The target was an SgcJ/EcaC family oxidoreductase from a Xanthomonadales bacterium, possibly a single domain of the protein.

Target sequence: MRVPLKALALALALGCPIMTWAASAGSFDDTLKQHLQAISERDLESLLATVGDDLNLIFPNGQLVQGKENFRNIHTEWFADTQWRMEISEVSRSVGADMATVLLKYELRDVPEPGQGNPRSAFLVLVFAKSDDGWRLIHDQNTRITPPSN

Starting minibinder sequence: MSESDFDFWQALSVVGSAGYADAARAIKRALIWGELTLEEARALFEEHYGDADPEEIEEAAPEVVAALADVETLRRILEQP

Folding the sequences together gives this model.
């Protein structure tokens, strides 16, 4: 591996050059932020950059869709719909060396006006696996939250 | 979970592109969220197409007509013992 002498010296002076290099190459936190921001901005190319080739997608109704091409087709159509708005927040995460999970909760409304439209809520579990090229989504599972009966 | 349920999903996408976008979107959203069964979604789809001019639909989106025929055939198969 050919590394500039100045960069290697700086990395050694800071104690852990490999860890610094890996952090600069995209942390899990940066990948998750990119994934969620891409949804908020309807940026399909940025979204797909965070997605693995063989991922699972489970809809709130329990249907399973597999593969990046199907994921692309579904999100291509979803992003073309400019009326929906999503509000999403993190509940918890568990980050290991090679795998990371995050539990999120979101609310979708089908009209652009804030506070309008009937909300649909779900828990969202995202599972990312780390490869040499960075973190990639391998499992996307939506669990519908039923509103309380009143 | 089946490929046939996914084929109906794709048929709704084609119909949306052919000028029934609001109806297709509403049905797809209700199906994804489990607010309608597949059977109910197909019945609502027929309601929106019951008065449509099939010649206009076929000319604009022949893949739509073929996909709808497959969905109806599959629904009948799934409902048989």
């Amino acid at each position: 591996m050919r590394v500039p002498l100045k960069a290697l010296a700086l990395a050694l002076a800071l104690g852990c050059p490999i860890m610094t290099w890996a952090a600069s190459a995209g942390s899990f936190d940066d990948t998750l932020k990119q994934h969620l921001q891409a949804i908020s901005e309807r940026d399909l190319e940025s979204l797909l950059a965070t997605v693995g080739d063989d991922l699972n997608l489970i809809f709130p109704n329990g249907q399973l869709v597999q593969g990046k091409e199907n994921f692309r087709n579904i999100h291509t159509e979803w992003f073309a719909d400019t009326q929906w708005r999503m509000e999403i927040s993190e509940v918890s995460r568990s980050v290991g060396a090679d795998m990371a999970t995050v539990l999120l909760k979101y609310e979708l409304r089908d009209v652009p006006e804030p506070g309008q439209g009937n909300p649909r809520s779900a828990f969202l579990v995202l599972v990312f696996a780390k490869s040499d090229d960075g973190w990639r989504l391998i499992h996307d599972q939506n669990t519908r939250i039923t509103p309380p009966s009143n | 979970m089946s490929e046939s349920d996914f084929d109906f999903w794709q048929a709704l996408s084609v119909v949306g592109s052919a000028g029934y976008a609001d109806a297709a979107r509403a049905i797809k959203r209700a199906l994804i969220w489990g607010e309608l069964t597949l059977e109910e979604a197909r019945a609502l789809f027929e309601e929106h197409y019951g008065d449509a001019d099939p010649e206009e639909i076929e000319e604009a989106a022949p893949e739509v007509v073929a996909a709808l025929a497959d969905v109806e055939t599959l629904r009948r198969i799934l409902e048989q013992p």

All complexes were modeled, and the binding outcomes drawn from them are predictions rather than measurements.

## Mutant 1

Replacing the binder's Met1 with Phe, Ser13 with Gly and Gly34 with Ala lowered predicted affinity relative to the starting design, the first incumbent. None of these residues had made substantial contact, although Gly34, in the loop after helix 2, had grazed target Asn61 and Arg144. The mutant could not be placed reliably on the target, so the cause remained unclear.

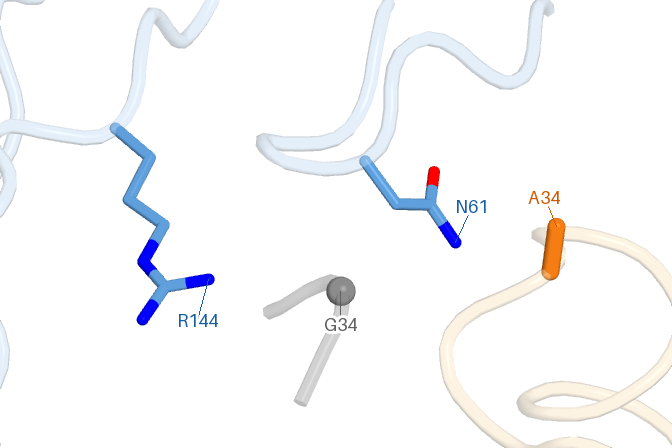
Gly34 to Ala, overlaid on the earlier pose near target Asn61 and Arg144, with the old side chain gray, the new one orange and target residues blue. The close-ups each come from a single predicted structure, whose polar contacts are dashed; the text counts only contacts that most of the models share.

## Mutant 2

With Leu31 to Lys and Gly34 to Ser, computed binding went down sharply. Leu31, in helix 2, had formed a backbone hydrogen bond to target Asn61, but this mutant again lacked a dependable pose. Both mutants so far had added a side chain at position 34, suggesting that the loop needed glycine's small size or backbone freedom.

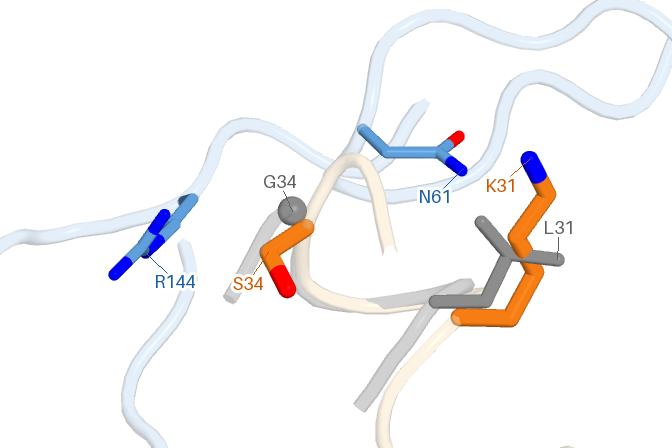
Leu31 to Lys and Gly34 to Ser, with target Asn61 and Arg144.

## Mutant 3

Arg29 to Glu and Leu31 to Ile left predicted affinity about level, and the incumbent was retained. Arg29, in helix 2, had formed salt bridges with target Asp81 and Asp110. In a shifted pose, Glu29 lay near those like charges but paired with target Arg120, which may have compensated. Ile31 preserved the backbone bond to Asn61.

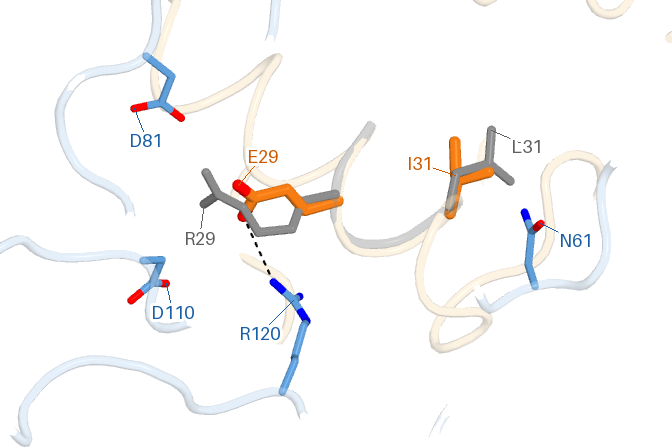
Arg29 to Glu and Leu31 to Ile, with target Asn61, Asp81, Asp110 and Arg120.

## Mutant 4

The combination of Asp5 to Thr, Leu31 to Asn and Trp33 to Glu scored far below the incumbent. Asp5 had made no steady contact, whereas Trp33, at the end of helix 2, had rested against target Pro60, Tyr106, Arg120, Ser121, Ala122 and Arg144. No reliable pose emerged, but exchanging that broad ring for a small, charged group was the likeliest cause.

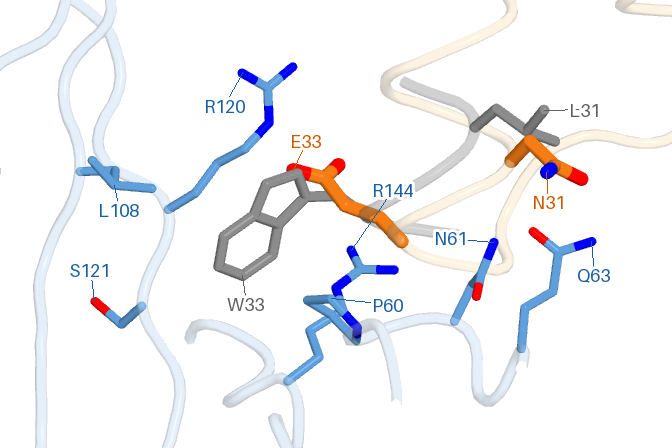
Trp33 to Glu and Leu31 to Asn, overlaid on the earlier pose near target Pro60, Asn61, Arg120 and Arg144.

## Mutant 5

Ser13 to Met, together with Val64 to Glu, outperformed the incumbent in silico, and both replacements were carried forward. Ser13, in helix 1, had no stable partner, but the longer, nonpolar methionine reached target Ile74 and Glu77. Position 64, in helix 5, made no steady contact in either form, so the new packing was the more plausible source of the gain.

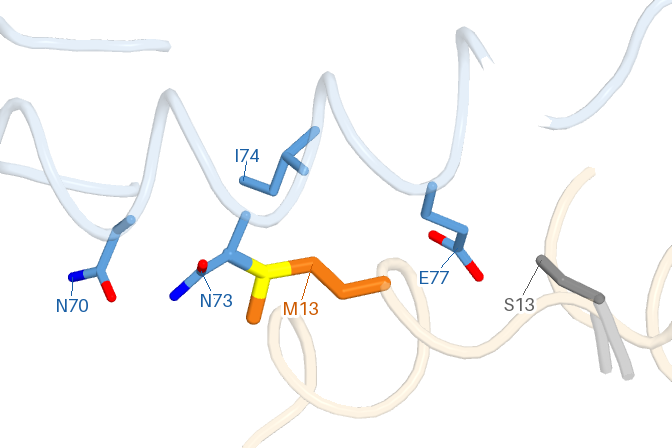
Ser13 to Met, with the old binder overlaid on the new pose near target Ile74 and Glu77.

## Mutant 6

Predicted affinity fell steeply with Arg29 to Leu, Leu31 to Ile and Glu35 to Leu. In the incumbent, Arg29 paired with target Asp81, and the loop residue Glu35 with target Arg120. Leucine could form neither salt bridge, and the model found no convincing arrangement. Since mutant 3 had tolerated Ile31 and a reversed charge at position 29, the loss of Glu35 was a reasonable suspect.

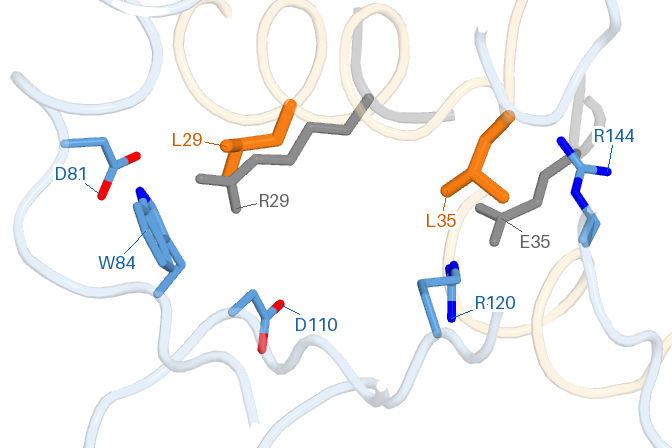
Arg29 to Leu and Glu35 to Leu, with target Asp81, Asp110, Arg120 and Arg144.

## Mutant 7

Trp9 to Phe and Ala30 to Gly scored alongside the incumbent and were not adopted. Trp9, in helix 1, had leaned on target Gln63, and in a shifted pose the smaller ring touched both Gln63 and Phe59. Gly30 gave up only a marginal contact with target Arg120. Tryptophan thus appeared dispensable at position 9.

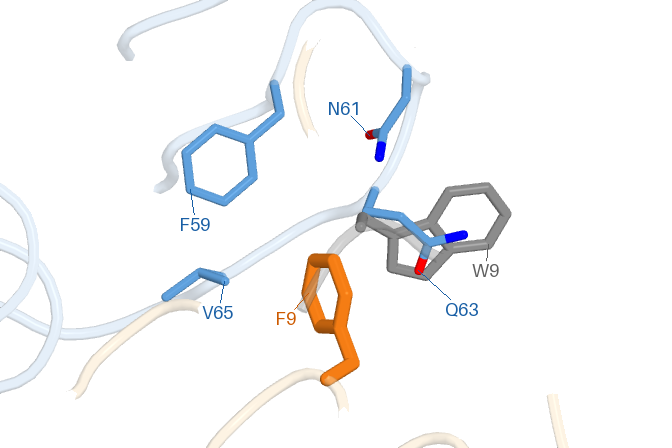
Trp9 to Phe, with the old binder overlaid on the new pose near target Phe59 and Gln63.

## Mutant 8

Computed binding hardly moved with Phe8 to His, Ala11 to Val and Ile32 to Met, so the incumbent stood. Positions 8 and 11 of helix 1 stayed clear of the target. In helix 2, Met32 reproduced isoleucine's packing against target Phe59 and its backbone bond with Asn61, as might be expected of another sizeable hydrophobic residue. New contacts between binder Glu3 and target Ser149 brought no evident benefit.

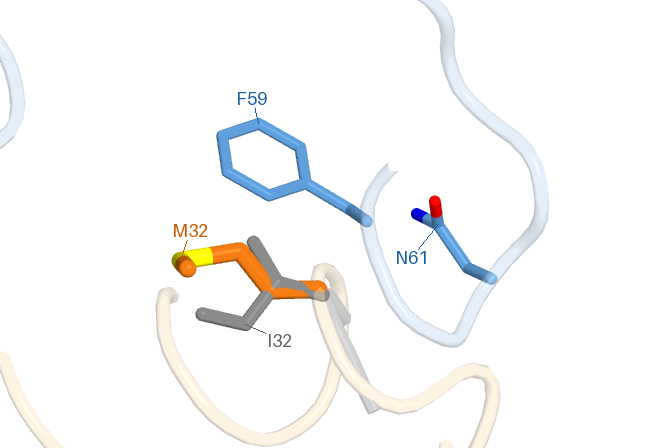
Ile32 to Met, with target Phe59 and Asn61.

## Mutant 9

The mutant bearing Val14 to Ile and Trp33 to Tyr underperformed in silico. Ile14 lost valine's faint contact with target Glu77. Tyr33 lay against target Trp78, Leu108 and Arg120, keeping only Arg120 of tryptophan's partners. The binder shifted, and its Leu31 and Ile32 lost their backbone bonds to target Asn61. The larger tryptophan ring may therefore have held helix 2 in register.

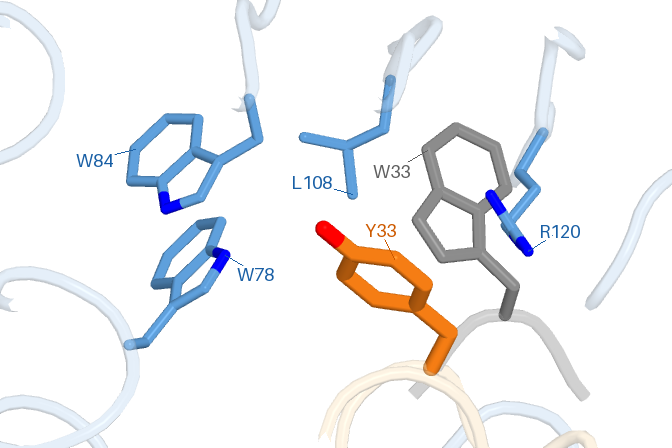
Trp33 to Tyr, with the old binder overlaid on the new pose near target Trp78, Leu108 and Arg120.

## Mutant 10

Trp9 to Tyr, Val14 to Ile and Glu35 to His were together expected to reduce affinity. The pose was too uncertain to show what became of the contacts with target Gln63, Glu77 and Arg120. Histidine could not supply the negative charge that Glu35 had offered Arg120, although Ile14, shared with mutant 9, could also have contributed.

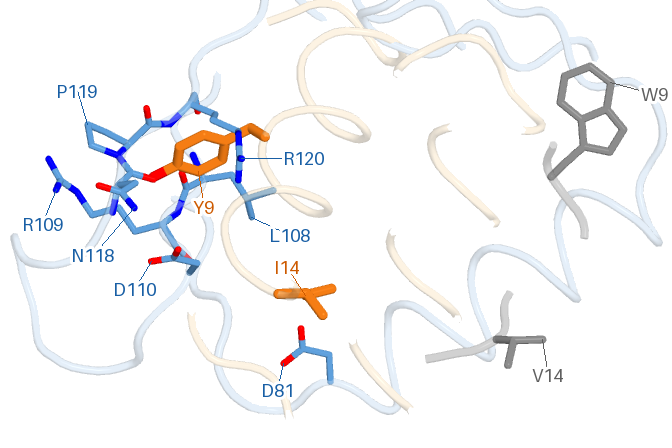
Trp9 to Tyr and Val14 to Ile, overlaid on the earlier pose, with target residues including Asp81, Leu108, Asp110 and Arg120.

## Mutant 11

Trp33 to Ile with Glu35 to Ala scored far below the incumbent. The pair removed both the ring spanning target Pro60, Tyr106 and Arg144 and the carboxylate paired with target Arg120, and no trustworthy pose remained. Hydrophobicity alone at position 33 apparently could not sustain the complex once that charge was also gone.

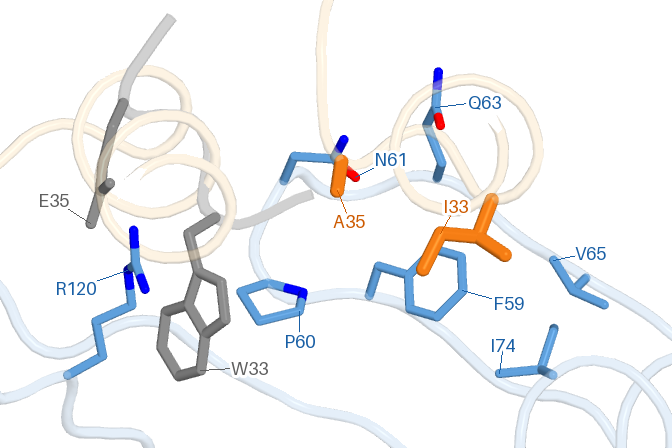
Trp33 to Ile and Glu35 to Ala, overlaid on the earlier pose near target Phe59, Pro60, Asn61 and Arg120.

## Mutant 12

Leu12 to Tyr and Ala30 to Tyr made little difference to predicted affinity, and neither was kept. Tyr12 gave helix 1 new packing and a hydrogen bond with target Glu77, while Tyr30 formed a backbone bond to target Asn61. As the pose moved, however, binder Arg29 lost target Asp81, and Trp33 lost Tyr106 and Ser121. Gains and losses seemed to cancel.

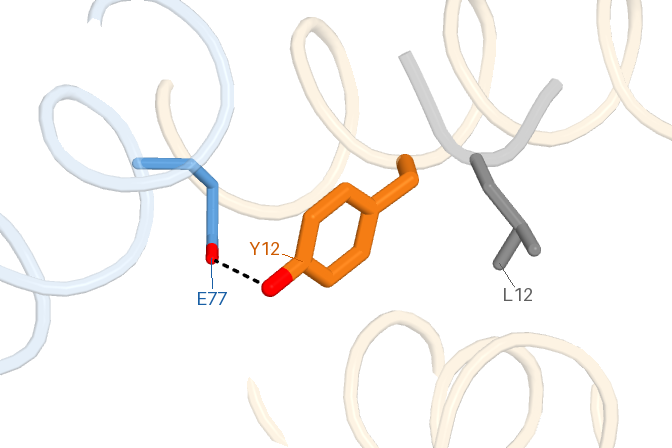
Leu12 to Tyr, with the old binder overlaid on the new pose near target Glu77.

## Mutant 13

With Phe8 to Trp, Ala11 to Leu and Leu31 to Gln, the mutant performed much like the incumbent in silico and did not displace it. Even these larger residues at positions 8 and 11 found no steady partner. Despite a shifted pose, Gln31 kept the bond to target Asn61, which used the binder's backbone and so could accommodate a polar side chain.

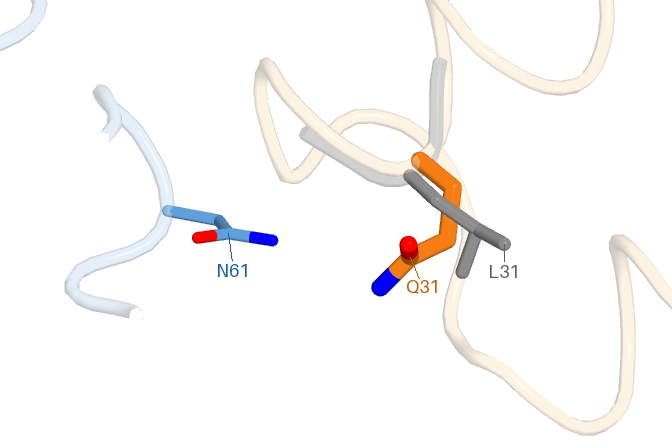
Leu31 to Gln, with target Asn61.

## Mutant 14

Predicted affinity rose with Gly16 to Ala, Ala26 to Glu and Ala67 to Glu, making this mutant the incumbent. Its direct contacts explained little: Ala16 only brushed target Glu77, Glu26 approached the like-charged Asp110, and Glu67 had no steady partner. Alanine may have stabilized helix 1. The pose also shifted, bringing binder Met1, Ile32 and Val65 against target Gln63, Pro60 and Thr76, respectively.

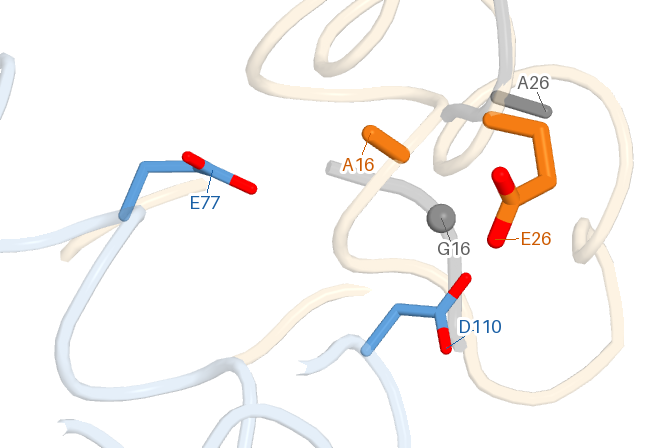
Ala26 to Glu and Gly16 to Ala, with target Glu77 and Asp110.

## Mutant 15

Arg25 to Glu and Glu35 to Gln drove computed binding far down and left no credible pose. Arg25, in helix 2, had lain at the edge of target Asp81, where glutamate could be repelled. Glu35 had bridged target Arg120 and Arg144. Glutamine preserved its shape without its charge, which was consistent with a need for an acid there.

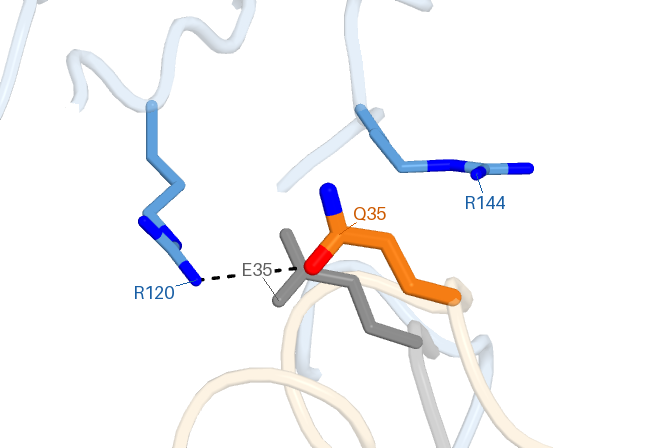
Glu35 to Gln, with target Arg120 and Arg144.

## Mutant 16

A mutant with Glu26 to Lys, Leu31 to Asn and Ile32 to Thr underperformed by a wide margin in silico. Lys26 removed the like charge near target Asp110 but gained no partner. The backbone bonds to target Asn61 survived, yet Thr32 kept only Phe59 and lost Pro60, and binder Trp9 detached from Phe59 and Gln63. Reduced nonpolar packing probably outweighed any electrostatic relief.

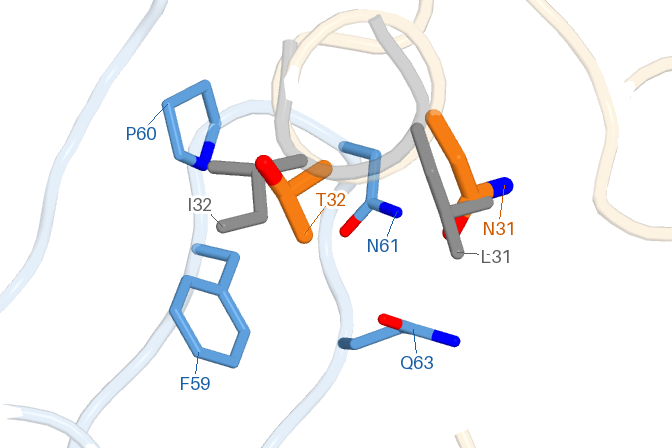
Ile32 to Thr and Leu31 to Asn, with target Phe59, Pro60, Asn61 and Gln63.

## Mutant 17

Trp9 to Leu and Gln10 to Leu were expected to enhance affinity greatly, and the mutant became the incumbent. Leu9 retained target Phe59 but gave up tryptophan's packing and hydrogen bond with Gln63, while the newly nonpolar position 10 just reached target Asn73. Nearby, binder Phe6 gained packing against target Val65 and Asn70, and Met1 formed a backbone bond with target Leu64. The pair may have let helix 1 settle more closely, though their separate contributions were unresolved.

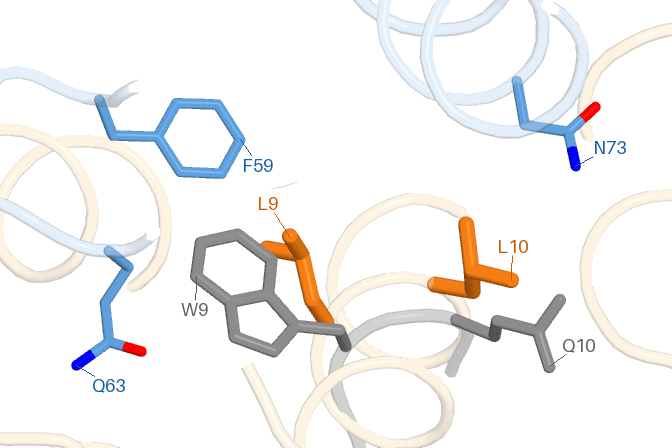
Trp9 to Leu and Gln10 to Leu, with target Phe59, Gln63 and Asn73.

## Mutant 18

Phe6 to Gln and Arg25 to Ile produced a large fall in predicted affinity. Phe6 had covered target Val65, Asn70 and Ile74, and Arg25 had formed a salt bridge with target Asp81. Neither new residue held a steady contact, and binder Trp33 also lost target Leu108. Glutamine presumably suited the largely nonpolar patch poorly, while isoleucine offered the aspartate no opposing charge.

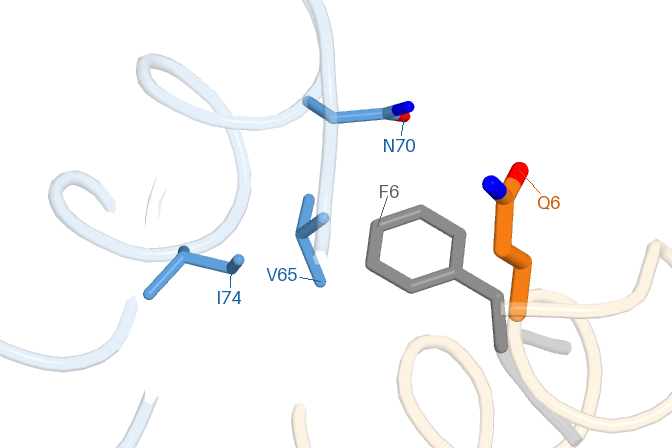
Phe6 to Gln, with target Val65, Asn70 and Ile74.

## Mutant 19

Replacing the binder's Phe6 with His and Val65 with Thr gave a mutant that scored far below the incumbent. The more polar ring failed to hold phenylalanine's patch. In helix 5, Thr65 lost valine's packing on target Thr76 and Glu77 and only skimmed Ala80. Binder Met1, Leu9 and Met13 also lost their hold on target Leu64, Phe59 and Ile74, respectively, suggesting that the helix 1 contacts depended on one another.

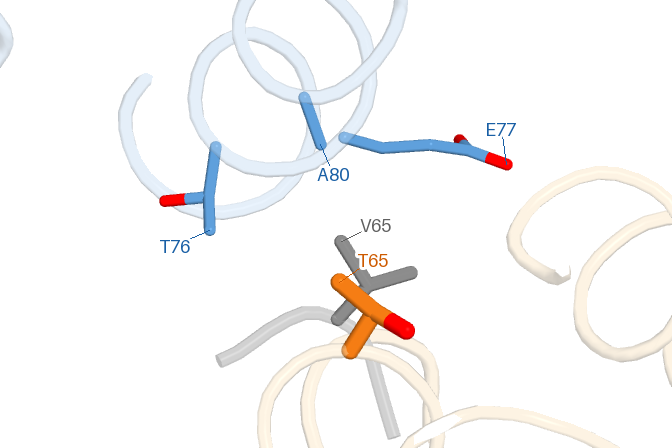
Binder Val65 to Thr, with target Thr76, Glu77 and Ala80.

## The final design

Mutant 17 was the best overall, scoring far above the starting design with a confidently modeled interface. It carried Trp9 to Leu, Gln10 to Leu, Ser13 to Met, Gly16 to Ala, Ala26 to Glu, Val64 to Glu and Ala67 to Glu.

Final sequence: MSESDFDFLLALMVVASAGYADAAREIKRALIWGELTLEEARALFEEHYGDADPEEIEEAAPEEVAELADVETLRRILEQP

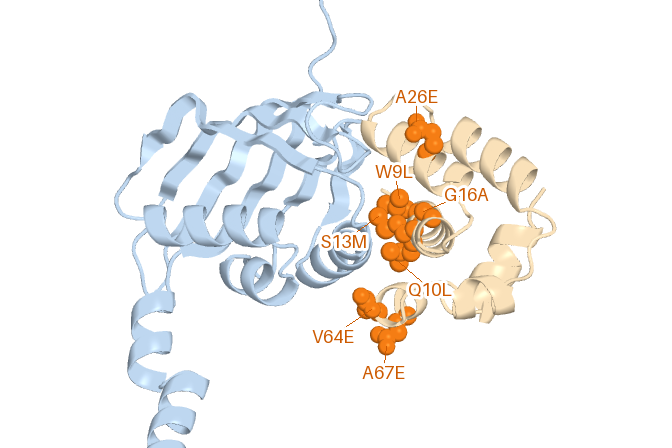
The final complex, with the target pale blue, the binder pale orange and side chains differing from the start as orange spheres.

The predictions favored an anchor in and just after helix 2: Trp33 across target Pro60, Tyr106, Leu108 and Arg144, a sizeable hydrophobic residue at position 32, Gly34, and Glu35 facing target Arg120. Binder positions 31 and 32 bonded to target Asn61 through the backbone. Arg25 and Lys28 complemented target Asp81 and Glu77, whereas position 29 tolerated either charge.

They also favored nonpolar packing from binder Phe6, Leu9 and Met13 against target Phe59, Val65 and Ile74, with the binder's own Val65 against Thr76 and Glu77. Added bulk at positions 8 and 11 offered no apparent gain. Although replacements were always tested in combination, the modeled outcomes argued against polar residues at binder positions 6, 32 and 65, smaller residues at 33, a side chain at 34, and loss of the native charge at 25 or 35.